Side-chain recognition between an antibody Fv and YlbF

The target was the Alicyclobacillus cell fate regulator YlbF (YheA/YmcA/DUF963 family), or possibly one domain of it: MDRGVIWEKASELARLIADSEQARRYRDAKAKLDGSPEAQSLLRRFRELQEAVAEFQARRVPPMHYRHVIEEADRLLADMRRMPEIASFEEAERDLNQLLDAVSSRLQRGLSSPPNR

The starting antibody Fv had these chains: VH: EVQLVESGGGLVQPGGSLRLSCAASGFTLSNYNMHWVRQAPGKGLEWVASINTDDGSTYYADSVKGRFTISADTSKNTAYLQMNSLRAEDTAVYYCARDDGRKILDYWGQGTLVTVSS VL: DIQMTQSPSSLSASVGDRVTITCRASQSILSFLAWYQQKPGKAPKLLIYSADSLESGVPSRFSGSRSGTDFTLTISSLQPEDFATYYCQQYYGYPFTFGQGTKVEIK

Modelled complex:
């Protein structure tokens, strides 16, 4: 069984990804986000508003009764996008996900390669 | 300058009717929602009615449903409260107030007194 | 209906004191709470909206906070012009409801 070689290469790939600039920026941005009470307050408030809208929709409340809840969520979203801690985290997350998607695509391509080529 | 001026208050017997007016200046009424809030002598504030001027939908406190009608005439920049079948407990100062769509009452008129007494 | 329970009903304080007024909602209203100031013979004036947002032109000594369904209006250093009655109001849903008011008297 050659699973030991596969696991060794997978572990090596994981180390390379973890050492990437994308992963480092993600960890740094996450630490700043987690350590920002203001950012955590905005995220919590936004989640509450989204949950309230989902509850209104599920109970088929007329939209005019909760339009102001939707608009408050939009205002909060704009505030969050202006906050450096949130903006930096979203950018870093997006960059890391692009790296991970590229790696996944190359792995899938290896499985799909023609056998006589 | 933003202003709201209520008028039409006065003394009326139980079962009577009054029509209150809220004349707006310094802003376009159709860009705002309008509310009536009342305050009985020596008492707190009580929301009475609201109108969303963009689609004309209306809302009423249970204590006034079926008796009061809120409306707006955007061509006259004026909101109204038609009060029918008045009762002694309707005695109050009636304020009109506006909101920019957030349901926050950022400007209030000076109020008009309605007294319902036999 | 959402009941708003305001306390205290009245208080007396000296110029310079920190004053705290509380308001409790009977159910969740998120942060859809406003505070109004009303002076005798005058219409109410908006102070705070969204529980903690200061209305334009309102002195920075006024602040609001939320903890669950408990809301607080704080005047950090009471001034003579702050003699008034203060009301909280929820605007989460109809019917919109007010607290019964807190009268602040300057000693």
């Amino acid at each position: 069984m050659d699973r030991g070689v596969i696991w060794e290469k997978a572990s090596e790939l994981a180390r390379l990804i973890a050492d990437s600039e994308q992963a480092r920026r993600y960890r740094d941005a996450k630490a700043k986000l987690d350590g920002s009470p203001e950012a955590q307050s905005l995220l919590r408030r936004f989640r509450e508003l989204q949950e309230a809208v989902a509850e209104f929709q599920a109970r088929r409340v007329p939209p005019m009764h909760y339009r102001h809840v939707i608009e408050e969520a939009d205002r909060l979203l704009a505030d969050m996008r202006r906050m450096p801690e949130i903006a930096s985290f979203e950018e870093a997350e997006r960059d890391l996900n692009q790296l991970l998607d590229a790696v996944s695509s190359r792995l899938q391509r290896g499985l799909s390669s023609p056998p006589n080529r | 300058e933003v202003q709201l001026v209520e008028s039409g208050g006065g003394l009326v017997q139980p079962g009577g009717s009054l029509r209150l007016s809220c004349a707006a200046s310094g802003f376009t009424l159709s860009n705002y929602n309008m509310h009536w809030v009342r305050q009985a002598p020596g008492k707190g504030l009580e929301w009475v009615a609201s109108i969303n001027t963009d689609d004309g939908s209306t809302y009423y406190a249970d204590s006034v449903k079926g008796r009061f009608t809120i409306s707006a005439d955007t061509s006259k920049n004026t909101a109204y409260l038609q009060m029918n079948s008045l009762r002694a407990e309707d005695t109050a100062v009636y304020y009109c107030a506006r909101d920019d769509g957030r349901k926050i009452l950022d400007y209030w008129g000076q109020g008009t007194l309605v007294t319902v007494s036999s | 209906d959402i009941q708003m329970t305001q306390s205290p009903s009245s208080l007396s304080a000296s110029v310079g004191d920190r004053v705290t007024i509380t308001c409790r909602a009977s159910q969740s209203i998120l942060s859809f709470l406003a505070w109004y100031q009303q002076k005798p013979g005058k219409a109410p004036k908006l102070l705070i909206y969204s529980a903690d947002s200061l209305e334009s032109g309102v002195p920075s000594r006024f602040s609001g906070s939320r903890s669950g369904t408990d809301f607080t209006l704080t005047i950090s250093s009471l001034q003579p012009e702050d003699f008034a009655t203060y009301y909280c109001q929820q605007y989460y849903g109809y019917p919109f409801t007010f607290g019964q008011g807190t009268k602040v008297e300057i000693k």

The site considered here was helical, mixing nonpolar residues (Leu49, Ala52, Phe56, Met64, Val69, Leu76) with basic ones (Arg45, Arg67, Arg75), acidic ones (Glu48, Glu71, Glu72), His65 and His68. Antibody residues are marked VH or VL and numbered sequentially along each chain; unmarked residues belong to the target.

All structures and binding outcomes described here were computed, and none was measured. Each variant was made from the template, the best design up to that point. The first template was the starting Fv, which could not be placed on the target with confidence.

The first variant carried VL Ser31→Phe, at a serine with no assignable partners. The swap was predicted to destabilize the complex. The binding mode stayed uncertain, so no contact could explain the result.

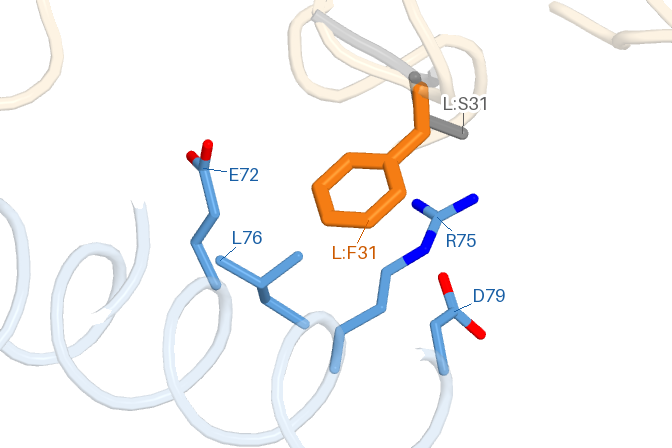
VL Ser31→Phe near Glu72, Arg75 and Leu76, with the old binder laid onto the new pose, the old side chain gray, the new one orange and target residues blue. Each close-up shows one of several predicted models, with close polar atoms joined by dashes; some don't hold up in repeat predictions, and the text doesn't count them.

VH Asn52→Asp + VL Phe32→Trp changed two more residues whose contacts were unknown. The predicted effect was negative. An added charge and a larger ring left the Fv without a reliable placement.

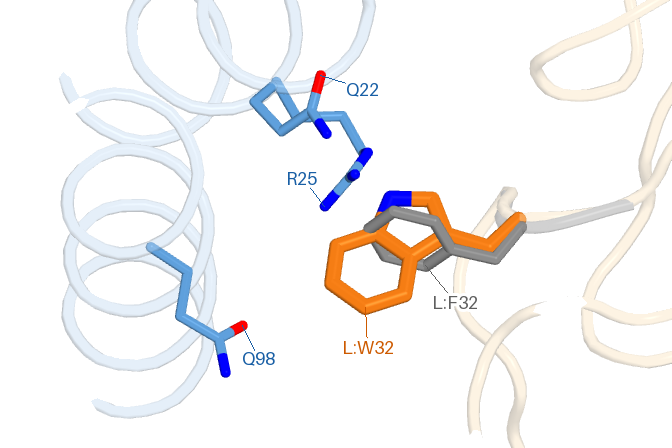
VL Phe32→Trp near Gln22, Arg25 and Gln98, with the old binder superposed on the new pose.

VH Arg102→Trp + VL Phe32→Trp followed, again with no defined partners for the old residues. This pair was predicted to destabilize the complex. Its geometry was too uncertain to suggest why, and the starting Fv remained the template.

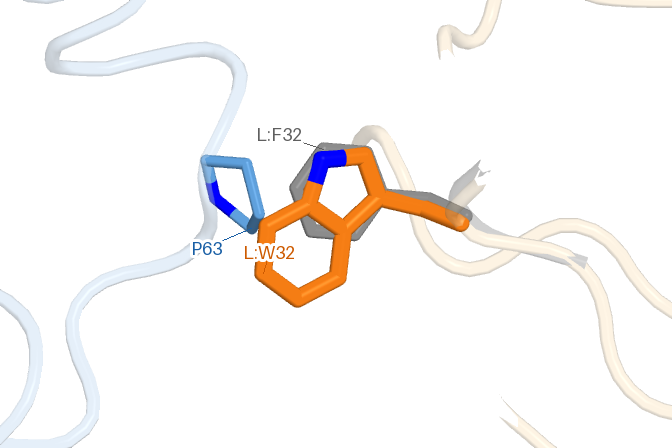
VL Phe32→Trp near Pro63, with the old binder overlaid on the new pose.

VH Lys103→Ile + VL Ser31→Phe replaced two polar residues, neither with known contacts. The predicted effect was strongly positive, and the variant became the template. A defined pose emerged, with VH Ile103 against His68 and VL Phe31 against Arg45, Leu49 and Glu72. Because the phenylalanine alone had been unfavorable, the VH swap evidently mattered, perhaps by replacing a charge that was costly to bury. Whether isoleucine would have sufficed alone was not tested.

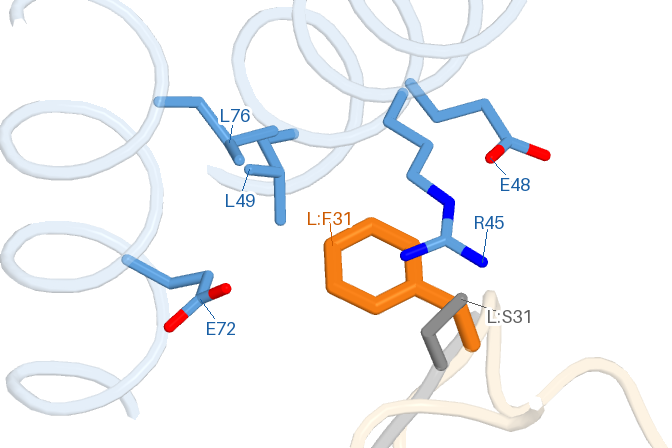
VL Ser31→Phe among Arg45, Glu48, Leu49, Glu72 and Leu76.

VH Arg102→Glu + VL Asp52→Trp altered two charged residues. The arginine had formed a salt bridge with Glu72 while lying against the like-charged Arg75, and the aspartate had paired with Arg45. The variant was predicted to destabilize the complex greatly, and its pose became uncertain. Losing both ion pairs was a plausible cause, though their shares could not be separated.

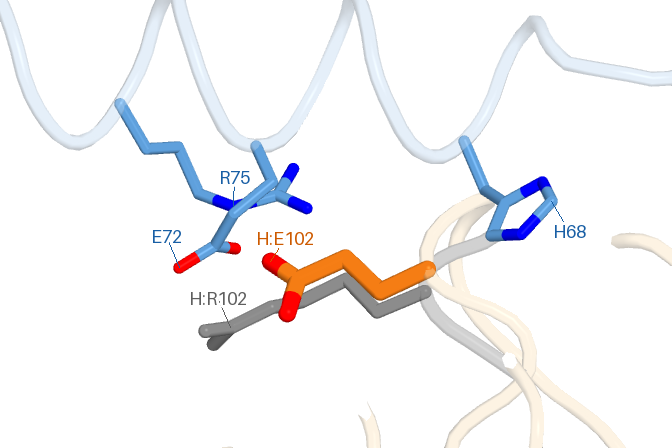
VH Arg102→Glu beside His68, Glu72 and Arg75.

In VH Ile103→Leu + VL Phe32→Gln, the outgoing isoleucine had touched His68, and the phenylalanine had rested on Leu49, His68, Val69 and Glu72. A large negative effect was predicted, with no dependable binding mode. A polar amide probably suited the leucine and valine poorly, although altered branching at VH 103 may also have contributed.

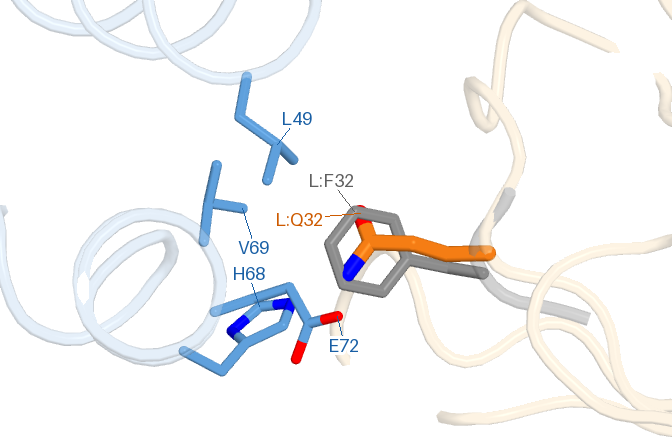
VL Phe32→Gln beside Leu49, His68, Val69 and Glu72.

VL Phe32→His changed only the ring covering that same patch. It was predicted to destabilize the complex severely, and the Fv could no longer be placed reliably. Histidine is aromatic but smaller and more polar, which suggested that a ring alone was not enough here.

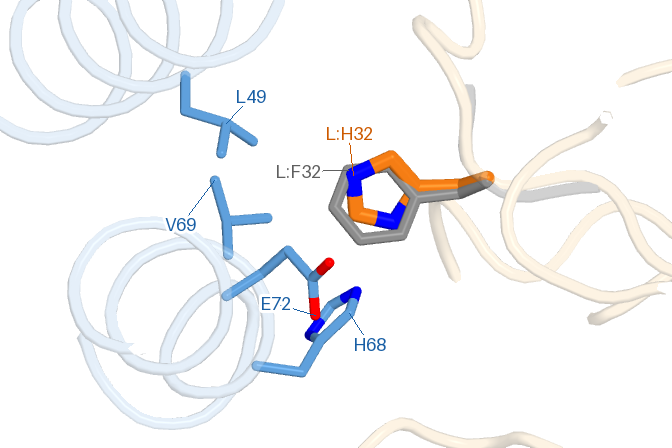
VL Phe32→His laid onto the template's pose, with Leu49, His68, Val69 and Glu72.

VH Asp55→Tyr + VH Ser57→Asp involved two CDR-H2 residues that had made no lasting contact with the target. The pair was predicted to stabilize the complex and was carried into the template. VH Tyr55 lay against Arg67, while VH Asp57 formed a salt bridge with that arginine and touched Met64. Elsewhere, VL Tyr92 gained contact with Val69. Offering arginine both an aromatic surface and a countercharge probably helped, but neither swap was tried alone.

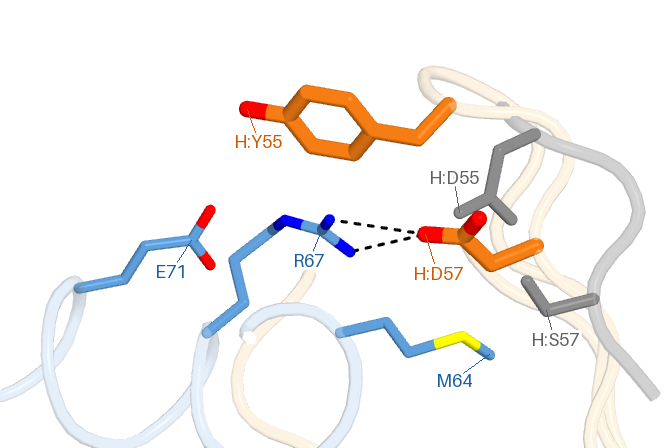
VH Asp55→Tyr + VH Ser57→Asp with Met64, Arg67 and Glu71.

VH Gly101→Ser added a small side chain where glycine had only grazed Glu71 and Arg75. The predicted effect was neutral, and the template was kept. Serine brushed the same residues and His68, apparently too lightly to matter.

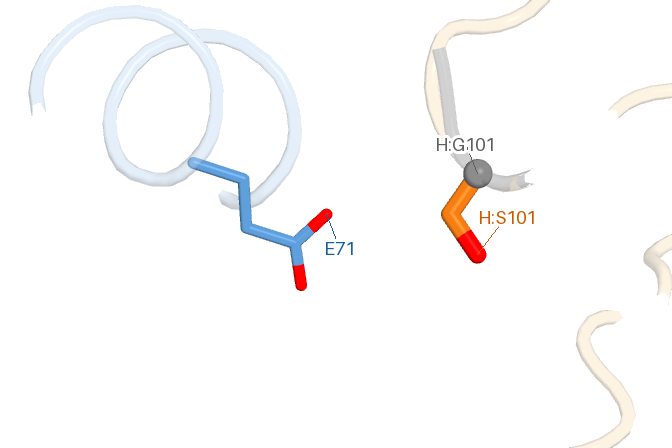
VH Gly101→Ser beside Glu71.

Next came VL Asp52→Ser + VL Tyr92→Gly. The aspartate had paired with Arg45, and the tyrosine had packed against Phe56 and Val69, with a backbone hydrogen bond to His68. The predicted effect was strongly negative. No trustworthy pose remained, plausibly because a salt bridge and a broad packing surface disappeared together; glycine may also have loosened the loop.

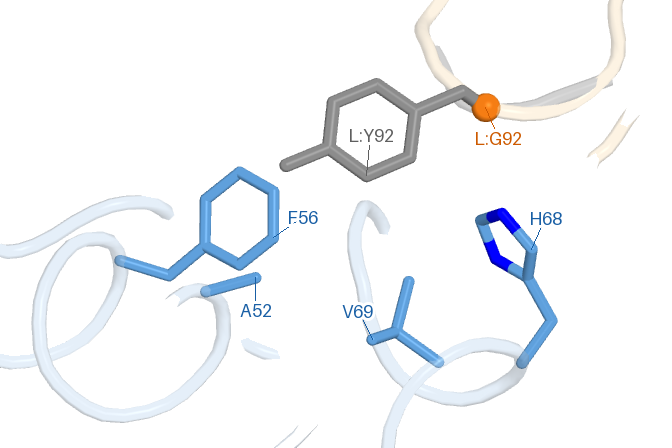
VL Tyr92→Gly laid onto the template's pose, with Ala52, Phe56, His68 and Val69.

VL Asp52→Glu lengthened the partner of Arg45 by one methylene group. This was predicted to destabilize the complex. The glutamate found no steady partner, and the backbone hydrogen bond between VL Ser50 and Arg45 also disappeared. Since the charge was unchanged, this ion pair seemed to depend on side-chain length.

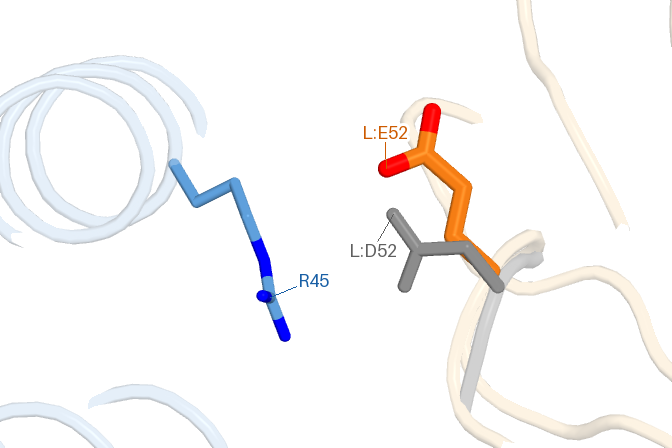
VL Asp52→Glu beside Arg45.

VL Phe31→Asp + VL Tyr92→His exchanged the ring touching Arg45, Leu49 and Glu72 and the ring touching Phe56 and Val69. The variant was predicted to destabilize the complex greatly, leaving its geometry unresolved. Both swaps put more polar groups by nonpolar surfaces, and Glu72 may have repelled the aspartate, but either could have dominated.

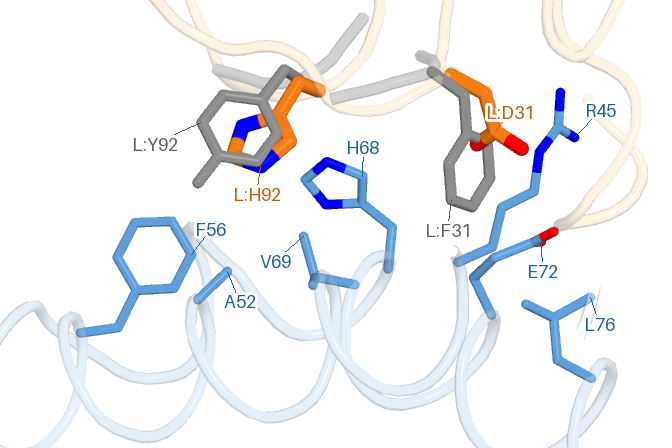
VL Phe31→Asp + VL Tyr92→His laid onto the template's pose, near Arg45, Phe56, Val69 and Glu72.

VL Phe32→Leu returned to the residue resting on Leu49, His68, Val69 and Glu72. Predicted stability was essentially unchanged, and the template kept phenylalanine. Leucine touched only Glu72, and VL Tyr92 lost Val69. However, VH Asp100 gained a salt bridge and a backbone hydrogen bond with Arg75, and VH Arg102 packed against Glu72. These gains may have offset the losses. The contrast with histidine suggested that nonpolar character mattered more than aromaticity.

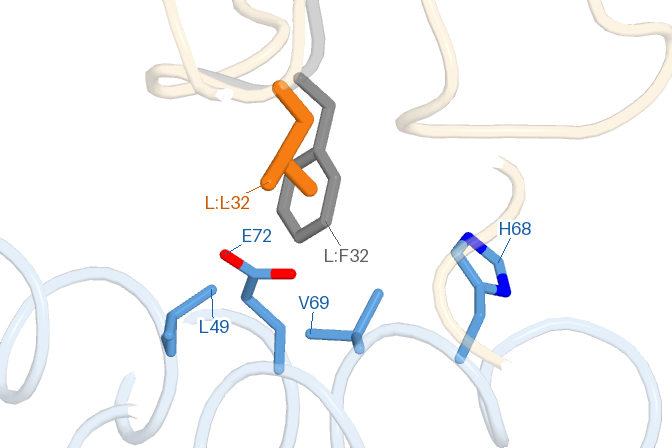
VL Phe32→Leu with Leu49, His68, Val69 and Glu72.

VH Asp57→Met + VH Arg102→Gln replaced the aspartate engaging Met64 and Arg67 and the arginine engaging Glu72 and Arg75. The predicted effect was large and negative. Methionine made no persistent contact, and glutamine kept only the packing against Arg75. VH Tyr59 lost its packing and hydrogen bond with Met64, and VL Tyr92 lost Val69. Removing two salt bridges together probably loosened other parts of the interface.

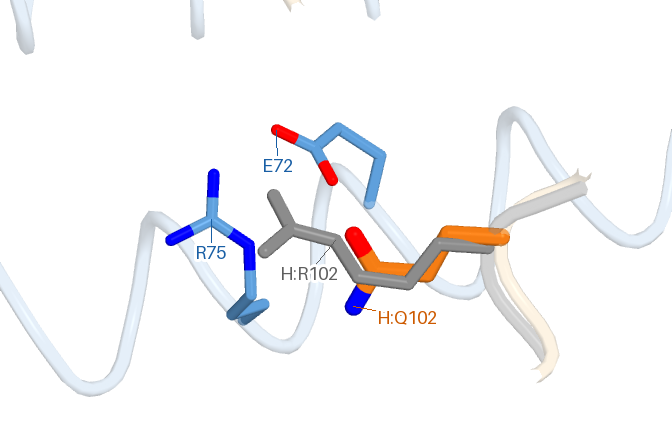
VH Arg102→Gln beside Glu72 and Arg75.

VL Tyr94→Ser shortened a side chain that had leaned on His65. It was predicted neither to stabilize nor to destabilize the complex appreciably, so the template stood. Serine held no steady contact and VL Tyr92 again lost Val69, implying that neither lost contact contributed much.

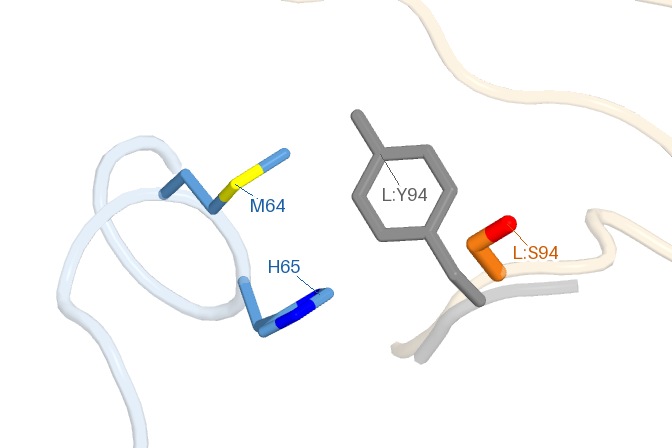
VL Tyr94→Ser near Met64 and His65.

In VL Ser50→Tyr + VL Tyr92→Val, the serine had made a backbone hydrogen bond to Arg45, and the tyrosine had engaged Phe56, His68 and Val69. A strongly negative effect was predicted, without a credible pose. The new ring may have crowded Arg45, or valine may have been too short to reach Phe56.

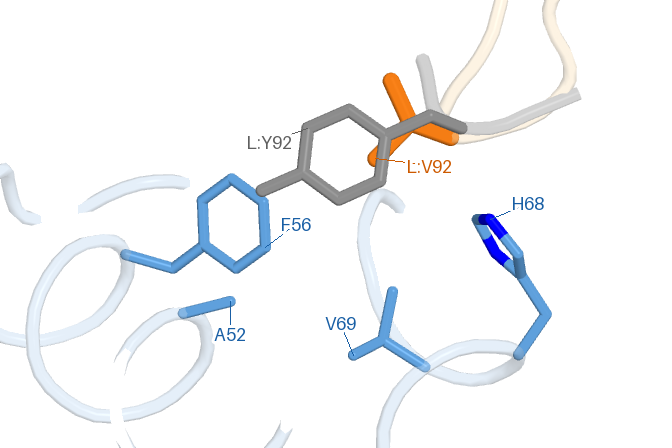
VL Tyr92→Val with Ala52, Phe56, His68 and Val69.

VL Tyr94→Glu put an acid in place of the ring against His65. The swap was predicted to stabilize the complex and entered the template. Glutamate formed a hydrogen bond with His65. Since tyrosine and serine had performed alike, the gain probably came from an acceptor with suitable reach toward the imidazole.

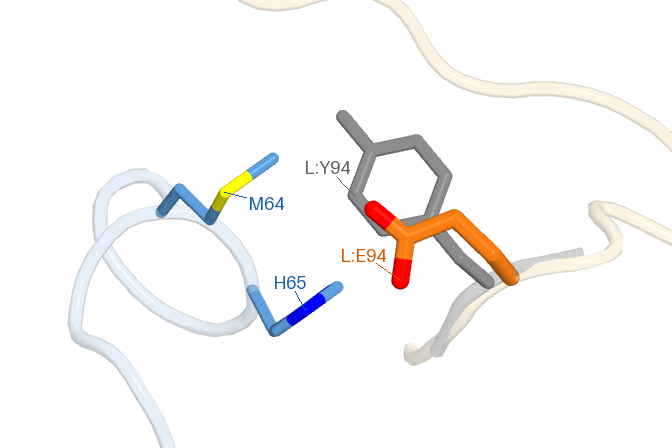
VL Tyr94→Glu near Met64 and His65.

The best design overall thus combined VH Asp55→Tyr + VH Ser57→Asp + VH Lys103→Ile + VL Ser31→Phe + VL Tyr94→Glu: VH: EVQLVESGGGLVQPGGSLRLSCAASGFTLSNYNMHWVRQAPGKGLEWVASINTDYGDTYYADSVKGRFTISADTSKNTAYLQMNSLRAEDTAVYYCARDDGRIILDYWGQGTLVTVSS VL: DIQMTQSPSSLSASVGDRVTITCRASQSILFFLAWYQQKPGKAPKLLIYSADSLESGVPSRFSGSRSGTDFTLTISSLQPEDFATYYCQQYYGEPFTFGQGTKVEIK

Its complex was predicted to be far more stable than that of the starting Fv, although the interface was modelled with only moderate confidence.

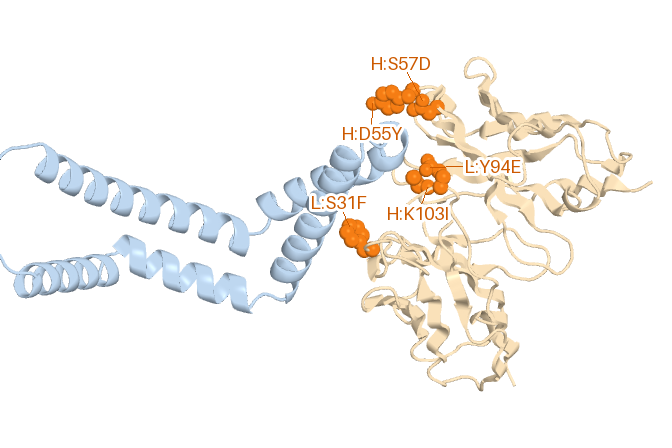
The whole final complex, with the target pale blue, the binder pale orange and side chains that differ from the start as orange spheres.

For this target, the predictions favored nonpolar packing over Leu49, Phe56, His68 and Val69. It came from phenylalanine at VL 31, phenylalanine or leucine at VL 32, tyrosine at VL 92 and isoleucine at VH 103, with VL Leu30 alongside. The evidence for VL 92 came only from paired swaps.

Around that patch, they favored closely matched polar partners: aspartate at VL 52 for Arg45, glutamate at VL 94 for His65, and VH Tyr55 together with VH Asp57 for Arg67. VH Tyr59 held Met64 and the framework residue VL Arg66 paired with Glu48, though neither was varied. VH Arg102 stayed against Arg75, but its salt bridge with Glu72 was not evident in the final model.

The predictions argued against polar replacements in the nonpolar patch, against lengthening the acid at VL 52, and against paired swaps that removed salt bridges or the VL Tyr92 ring.